The target is a DsrE family protein from Bacteroidota.

Target sequence: MKYLSFIVIFLLFSFASEAQVSKHRVVWDLSSADTTVQGAVFRQINNARTEIPDLDIEVVFHGQAVFAVMKDSTQFASRIKIAKEKGVTLAVCNNSLRRLKIDPSQVSPMATVVPSAVAELIKKQTEGWSYLKASH

Starting antibody Fv, with each chain numbered sequentially: VH: QVQLVQSGAEVKKPGASVKVSCKASGYTFTSHAMVWVRQAPGQGLEWMGDLLVRFGITFYSENFKGRVTMTRDTSTSTVYMELSSLRSEDTAVYYCARLGDKPFAINHWGQGTLVTVSS VL: DIQMTQSPSSLSASVGDRVTITCQASQDIEGFLSWYQQKPGKAPKLLIYYADKLEDGVPSRFSGSGSGQDYTLTISSLQPEDFATYYCLQYDTSPFTFGQGTKLEIK

A model of the two together, with the target as the first chain:
Amino acid sequence: MKYLSFIVIFLLFSFASEAQVSKHRVVWDLSSADTTVQGAVFRQINNARTEIPDLDIEVVFHGQAVFAVMKDSTQFASRIKIAKEKGVTLAVCNNSLRRLKIDPSQVSPMATVVPSAVAELIKKQTEGWSYLKASH
Amino acid sequence: QVQLVQSGAEVKKPGASVKVSCKASGYTFTSHAMVWVRQAPGQGLEWMGDLLVRFGITFYSENFKGRVTMTRDTSTSTVYMELSSLRSEDTAVYYCARLGDKPFAINHWGQGTLVTVSS
Amino acid sequence: DIQMTQSPSSLSASVGDRVTITCQASQDIEGFLSWYQQKPGKAPKLLIYYADKLEDGVPSRFSGSGSGQDYTLTISSLQPEDFATYYCLQYDTSPFTFGQGTKLEIK
């Protein structure tokens, strides 16, 4: 009786574990106002999706990078729309919006406001997402 | 209908500055970015920069960085482009243009402002 | 900076002709390209965005195609009002850059 219950529980854990191992997930930390750095993130997303077609992707915009994802943004407006259509999560730090005195209603509908970029990055890494810092 | 009405033609000497105005009507002024494009006589089009009207955030072409300033006055629904240290090669028609609802589709243009730089 | 090279610089054609104009980018611009028509003394008019999407109110004889570095504007049956100069614009990477233009003239 006891050993049969432990075997069933063990088998259920094994199946659940195998189901989750196949998924790649990445979170980009993007705080730079430099459009060269921002542009590199979009190119790296394309490169990563070429090699890992089912990759889950989140980009966390904070600091001055939040201006890239406003309703009227110009520098990456088309790339943001296409990224959203391809299932990329575009997250915007509400703490950064408050610091910059930006009303959340001015954020692009392609993006999702999260309470804190730091907390979001910590949660994703704790969940097993790979972390990439946006840079050259 | 969306209208962009620019200030009149100007004649300037080398080393001077020019400030071109662009008054917008027919839409919510702060909801769309404004672009400035110039065209020298008999030449093609050149992007100068753009302005996120709501925020006053600007992005300038490096060809003009340090000489161009783009501003807006939300109370009059007017954007401005100022070009300093004028040279004869700055002789051009200067256009303001508004981005549409589609990303980076420049679908509404002002009538253009001729700036002539001559000694 | 991304250089945009249009071909040809000018061409002559007759009403009813099929016309193609090409634009080559110095690097992959991932379809972030638009086409503009300009008549003398007038501001440019948007024809095509996202390489192949027709702007509202533009006649269906205009079409765009291409990917990577190579893009094409096609006019399937040339009309008298189509004689103008045509420009491509890349908006993949700042500074955004226009091609040098293609002047389309009546034969």

All structures and binding effects here are computational predictions, and none was measured experimentally.

## Heavy-chain D50Q

Asp50 in CDR-H2 hydrogen-bonds to target Thr74 and Gln75 and rests against Thr74. True or false: D50Q changes binding very little.

Prediction: False; binding deteriorates sharply. The variant has no reliable bound structure. Glutamine is longer and neutral, so it probably cannot reproduce the short carboxylate's hydrogen bonds.

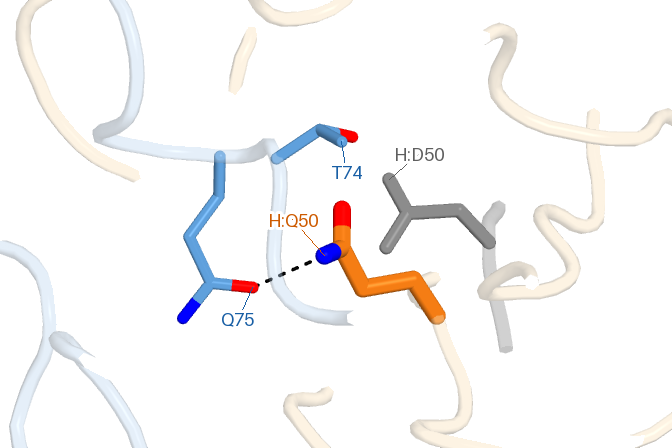
Heavy-chain D50Q beside target Thr74 and Gln75, with the old side chain gray, the new one orange and target residues blue. Each close-up shows one of several predicted models, with close polar atoms joined by dashes; the text goes by what most predictions agree on, which may be fewer bonds.

## Heavy-chain I57W

Ile57 in CDR-H2 packs against target Phe67. Does I57W make the antibody a weaker binder?

Prediction: Yes, much weaker. No dependable binding arrangement emerges. Tryptophan is also hydrophobic, but its broad rings may fit poorly where a compact, branched side chain sat.

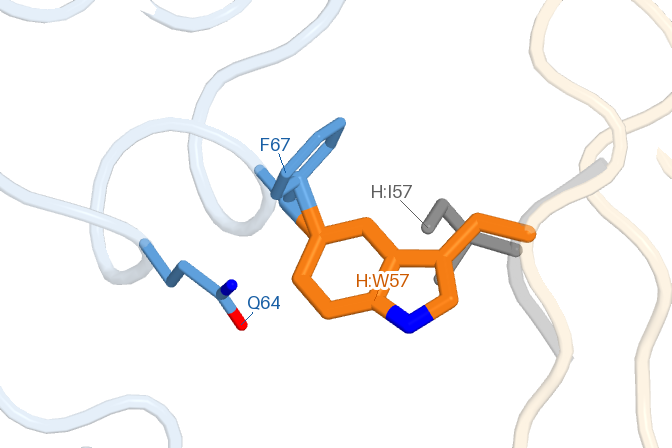
Heavy-chain I57W with target Gln64 and Phe67.

## Heavy-chain L52G

Leu52 in CDR-H2 lies against target Asp72, Ser73 and Thr74. Is my colleague right that L52G binds more poorly than the running best?

Prediction: Yes, far more poorly. The antibody's placement becomes uncertain. Glycine likely leaves a gap against this target loop and makes CDR-H2 more flexible.

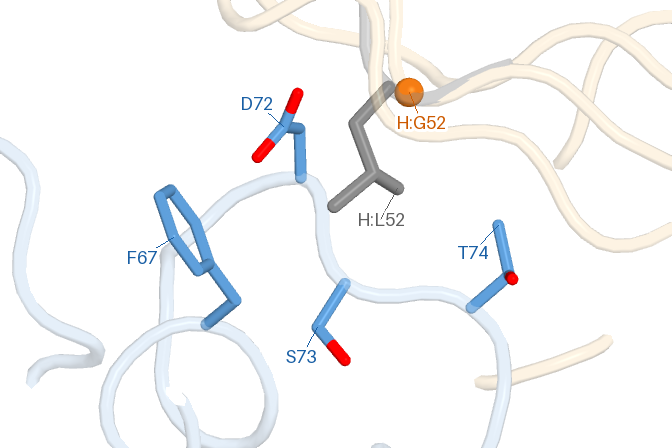
Heavy-chain L52G with target Phe67, Asp72, Ser73 and Thr74.

## Heavy-chain A33N

Ala33 in CDR-H1 only grazes target Asp72 and Thr74. Would you kindly tell me whether A33N binds more tightly or more loosely?

Prediction: Much more loosely. The complex cannot be modelled with confidence. There may be room here for little more than a methyl group.

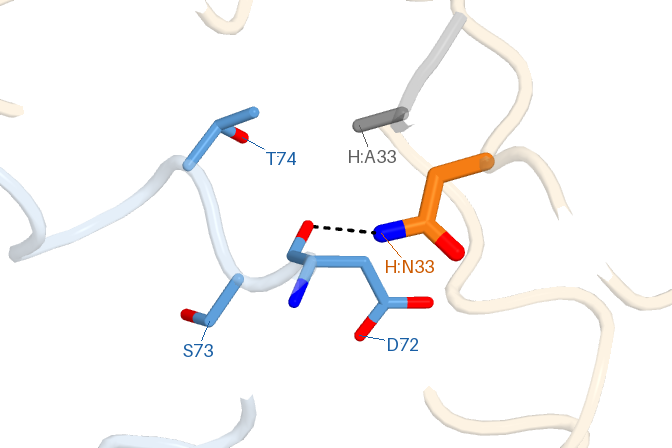
Heavy-chain A33N near target Asp72, Ser73 and Thr74.

## Heavy-chain P103Y

Pro103 in CDR-H3 sits against Ala77 and Ser78 in a target helix. True or false: P103Y makes little difference to binding.

Prediction: False; binding is far worse. Tyrosine contacts target Lys81 instead. That apparently cannot make up for proline's close fit or its restraint on the loop.

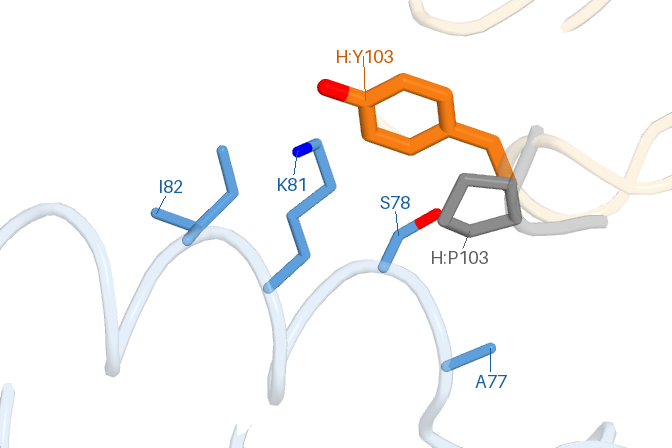
Heavy-chain P103Y with target Ala77, Ser78, Lys81 and Ile82.

## Heavy-chain L99F

Leu99 in CDR-H3 is one of several side chains around target Thr74. Does L99F weaken binding?

Prediction: Yes, greatly. No trustworthy structure results. A larger, rigid ring probably crowds the residues that enclose the threonine.

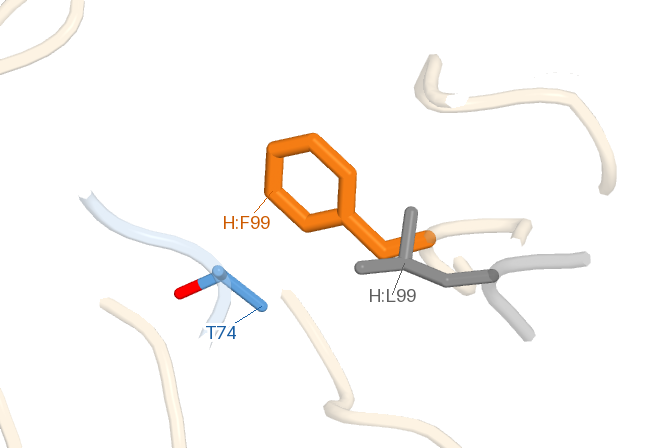
Heavy-chain L99F beside target Thr74.

## Heavy-chain P103S

P103S puts a small polar residue where proline meets target Ala77 and Ser78. My colleague expects poorer binding than the running best; do you agree?

Prediction: Yes, binding is much poorer. How the variant would dock is unclear. Since both serine and tyrosine fare badly, proline's shape and backbone constraint seem to matter more than size alone.

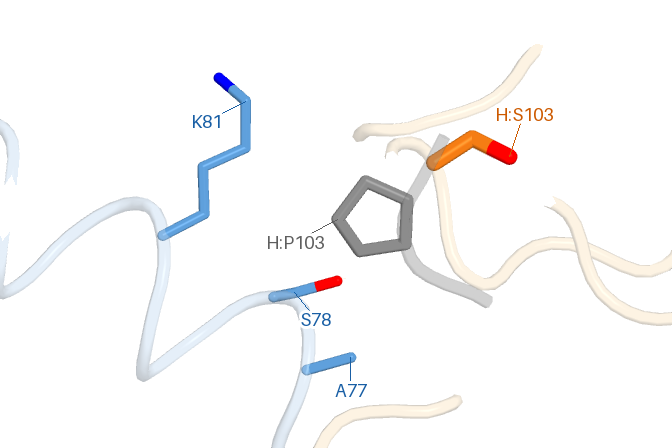
Heavy-chain P103S, laid onto the earlier design's pose, with target Ala77, Ser78 and Lys81.

## Heavy-chain F55Y

Phe55 in CDR-H2 contacts target Phe67, Met70, Asp72 and Ile102. Could you tell me whether F55Y binds more tightly or more loosely than the running best?

Prediction: More tightly, and the edit is carried forward. Tyr55 retains the contacts with Phe67, Met70 and Ile102, while both it and heavy-chain Leu52 stop packing against Asp72. Light-chain Thr93 gains a hydrogen bond to target Arg79. The ring still suits this hydrophobic patch, and the benefit may come from a small shift across the interface.

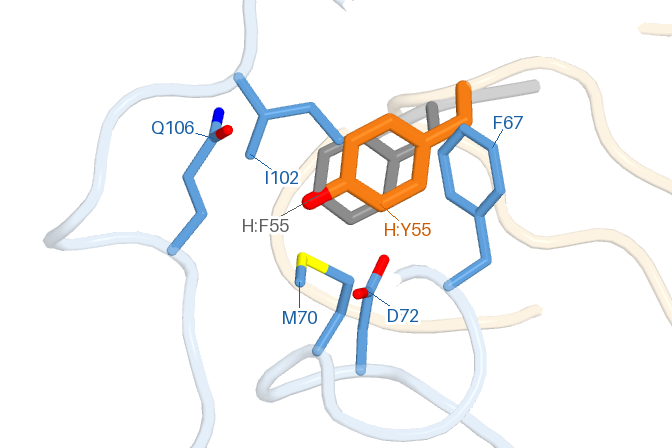
Heavy-chain F55Y with target Phe67, Met70, Asp72, Ile102 and Gln106.

## Light-chain S94I

Ser94 in CDR-L3 hydrogen-bonds to target Gln75. True or false: compared with the running best, S94I barely alters binding.

Prediction: False; binding falls steeply. The bound arrangement is no longer well defined. Isoleucine lacks the hydroxyl and probably crowds a glutamine that needs polar partners.

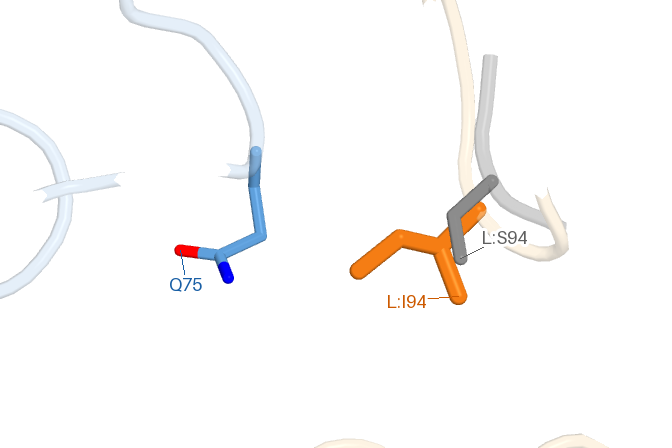
Light-chain S94I beside target Gln75.

## Light-chain T93I

Thr93 in CDR-L3 now hydrogen-bonds to target Arg79. Does T93I make this a weaker binder?

Prediction: No, binding is about the same, and the running best keeps threonine. Isoleucine packs against Arg79 instead. Both residues branch next to the backbone, and the new packing may offset the lost bond.

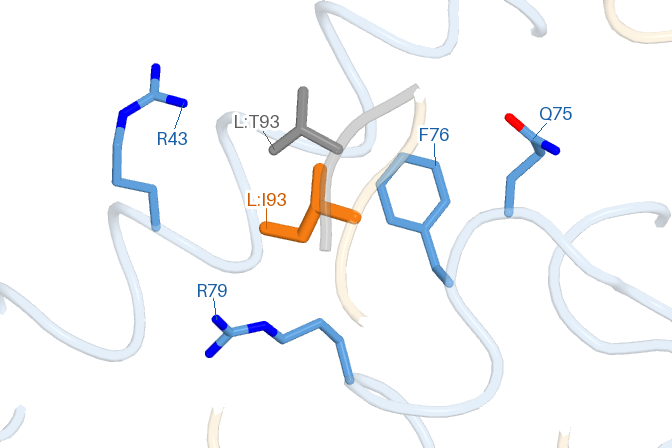
Light-chain T93I with target Arg43, Gln75, Phe76 and Arg79.

## Light-chain Y50W

Tyr50 in CDR-L2 just brushes target Lys81. Is it true, as my colleague thinks, that Y50W binds more poorly?

Prediction: No, binding is comparable, and the edit is not adopted. Tryptophan makes fuller contact with Lys81, but covering a flexible lysine at what seems to be the interface's edge may be worth little.

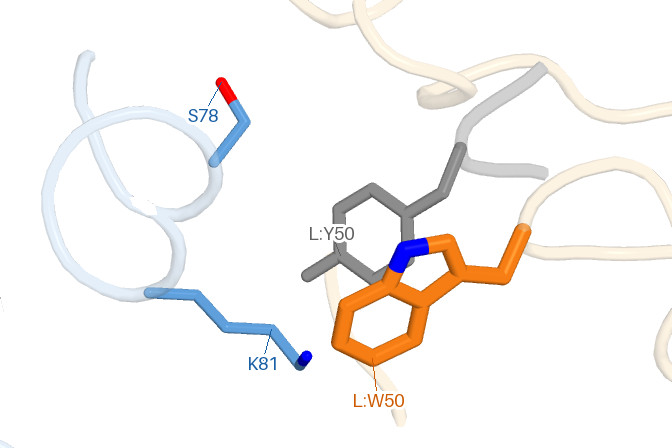
Light-chain Y50W near target Ser78 and Lys81.

## Light-chain Y91S

Tyr91 in CDR-L3 makes only slight contact with target Ser78. Would you please say whether Y91S tightens or loosens binding?

Prediction: It loosens binding considerably. Serine has no lasting contact with the target. So slight a lost contact does not explain the drop; the ring may instead support the neighboring antibody loops.

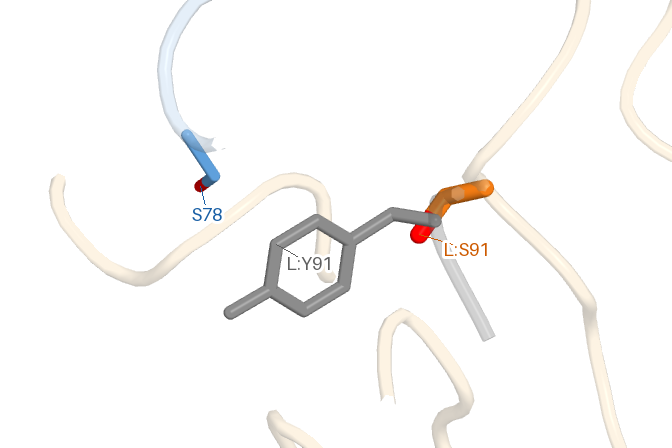
Light-chain Y91S beside target Ser78.

## Light-chain D92L

Asp92 in CDR-L3 forms a salt bridge and a backbone hydrogen bond with target Arg79. True or false: D92L changes binding very little.

Prediction: False; binding improves, and D92L joins F55Y in the running best. Leucine only skims target Ser78, Arg79 and Ile82. Elsewhere, light-chain Glu30 gains a salt bridge to target Lys86, and the backbone of light-chain Tyr91 hydrogen-bonds to Ser78. Removing the charge may let the light chain settle better along this helix, outweighing the lost bonds.

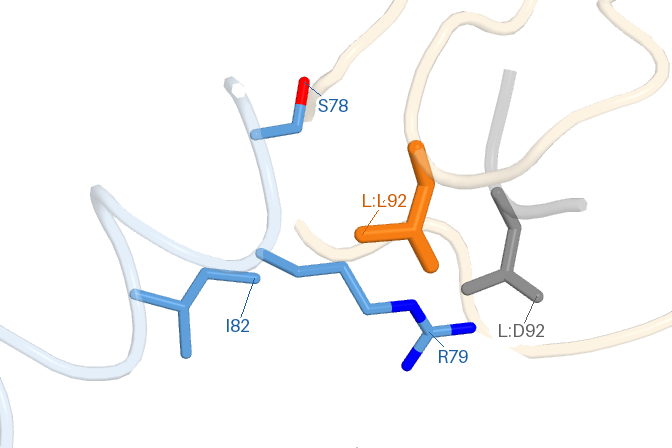
Light-chain D92L with target Ser78, Arg79 and Ile82.

## Heavy-chain I57Y

Ile57 still rests on target Phe67. Does I57Y bind more weakly than the running best?

Prediction: Yes, far more weakly. Tyrosine keeps the Phe67 contact, and packing appears between heavy-chain Leu52 and target Asp72, heavy-chain Tyr55 and target Gln106, and light-chain Phe96 and target Thr74. However, heavy-chain Asp50 loses its hydrogen bond to target Gln75, and Leu52 leaves Thr74. As with tryptophan, a bulky ring seems to disturb the central fit.

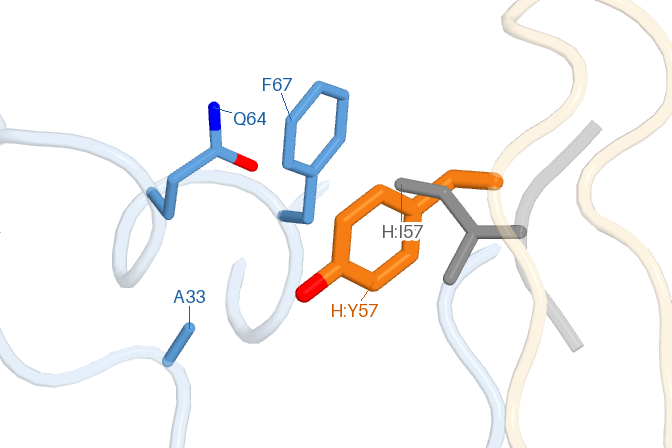
Heavy-chain I57Y with target Ala33, Gln64 and Phe67.

## Light-chain T93G

T93G removes the side chain from Thr93, which hydrogen-bonds to target Arg79. My colleague suspects poorer binding; what is your opinion?

Prediction: I agree, binding is far poorer. Glycine makes no persistent target contact. Given that isoleucine is tolerated, the position probably needs a side chain that meets Arg79 or steadies the loop, with or without a hydroxyl.

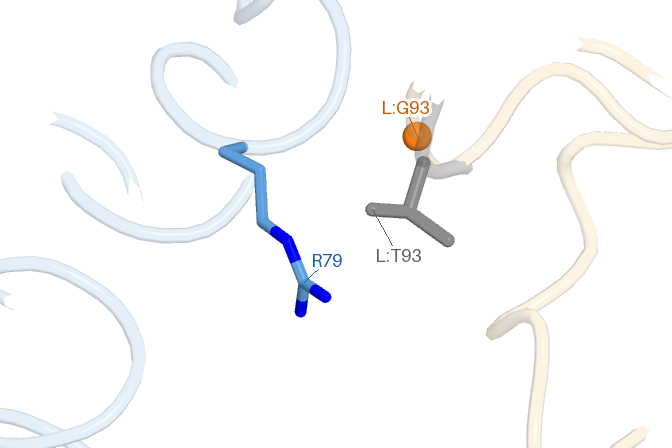
Light-chain T93G beside target Arg79.

## Heavy-chain A33M

A33M places a long, flexible side chain where alanine lightly touches target Asp72 and Thr74. Would you be so kind as to say whether it binds more tightly or more loosely?

Prediction: Far more loosely. No convincing complex is found. Polar asparagine and nonpolar methionine both do badly, which points to a lack of space.

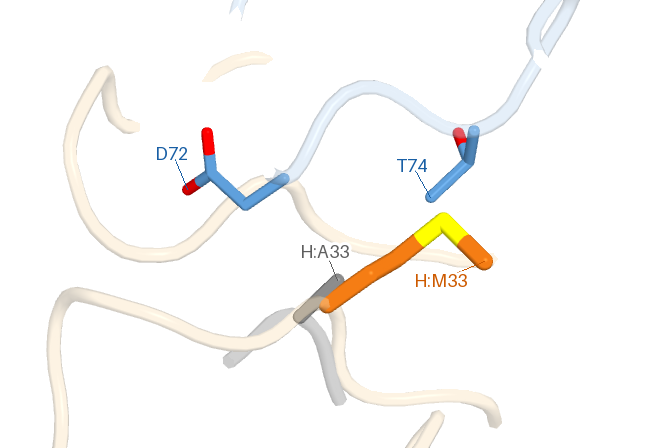
Heavy-chain A33M, laid onto the earlier design's pose, with target Asp72 and Thr74.

## What does this target want from a binder?

The overall best design carries heavy-chain F55Y and light-chain D92L. It is predicted to bind far better than the start, with a confidently modelled interface.

Final sequence: VH: QVQLVQSGAEVKKPGASVKVSCKASGYTFTSHAMVWVRQAPGQGLEWMGDLLVRYGITFYSENFKGRVTMTRDTSTSTVYMELSSLRSEDTAVYYCARLGDKPFAINHWGQGTLVTVSS VL: DIQMTQSPSSLSASVGDRVTITCQASQDIEGFLSWYQQKPGKAPKLLIYYADKLEDGVPSRFSGSGSGQDYTLTISSLQPEDFATYYCLQYLTSPFTFGQGTKLEIK

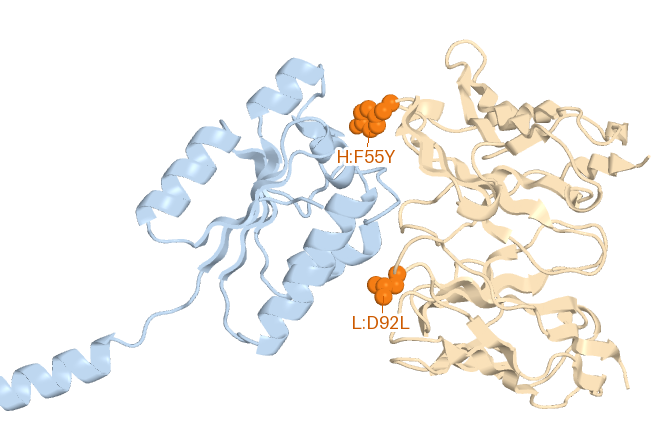
The whole final complex, with the target pale blue, the binder pale orange and the side chains that differ from the start as orange spheres.

Around target Thr74 and Gln75, the predictions favor hydrogen bonds from short polar side chains, heavy-chain Asp50 and light-chain Ser94. They also favor the close packing of heavy-chain Leu52 and Leu99, with a small alanine at heavy-chain 33. Heavy-chain Phe59 and Phe104 and light-chain Phe96 complete this region, though none is varied here.

At target Phe67 and Met70, the predictions prefer compact heavy-chain Ile57 beside heavy-chain Tyr55, which in the final model also hydrogen-bonds to target Gln106.

Along the helical stretch from target Ala77 to Lys86, they favor proline at heavy-chain 103, the ring of light-chain Tyr91, leucine over aspartate at light-chain 92, and threonine or isoleucine at light-chain 93. Light-chain Phe32 adds packing, and light-chain Glu30 pairs with Lys86.

The predictions argue against extra bulk at heavy-chain 33, 57 and 99, against replacing Pro103 or the polar partners of Gln75, and against trimming heavy-chain 52 or light-chain 91 and 93. More contact with target Lys81 brings no predicted gain, and the salt bridge from light-chain 92 to target Arg79 appears dispensable.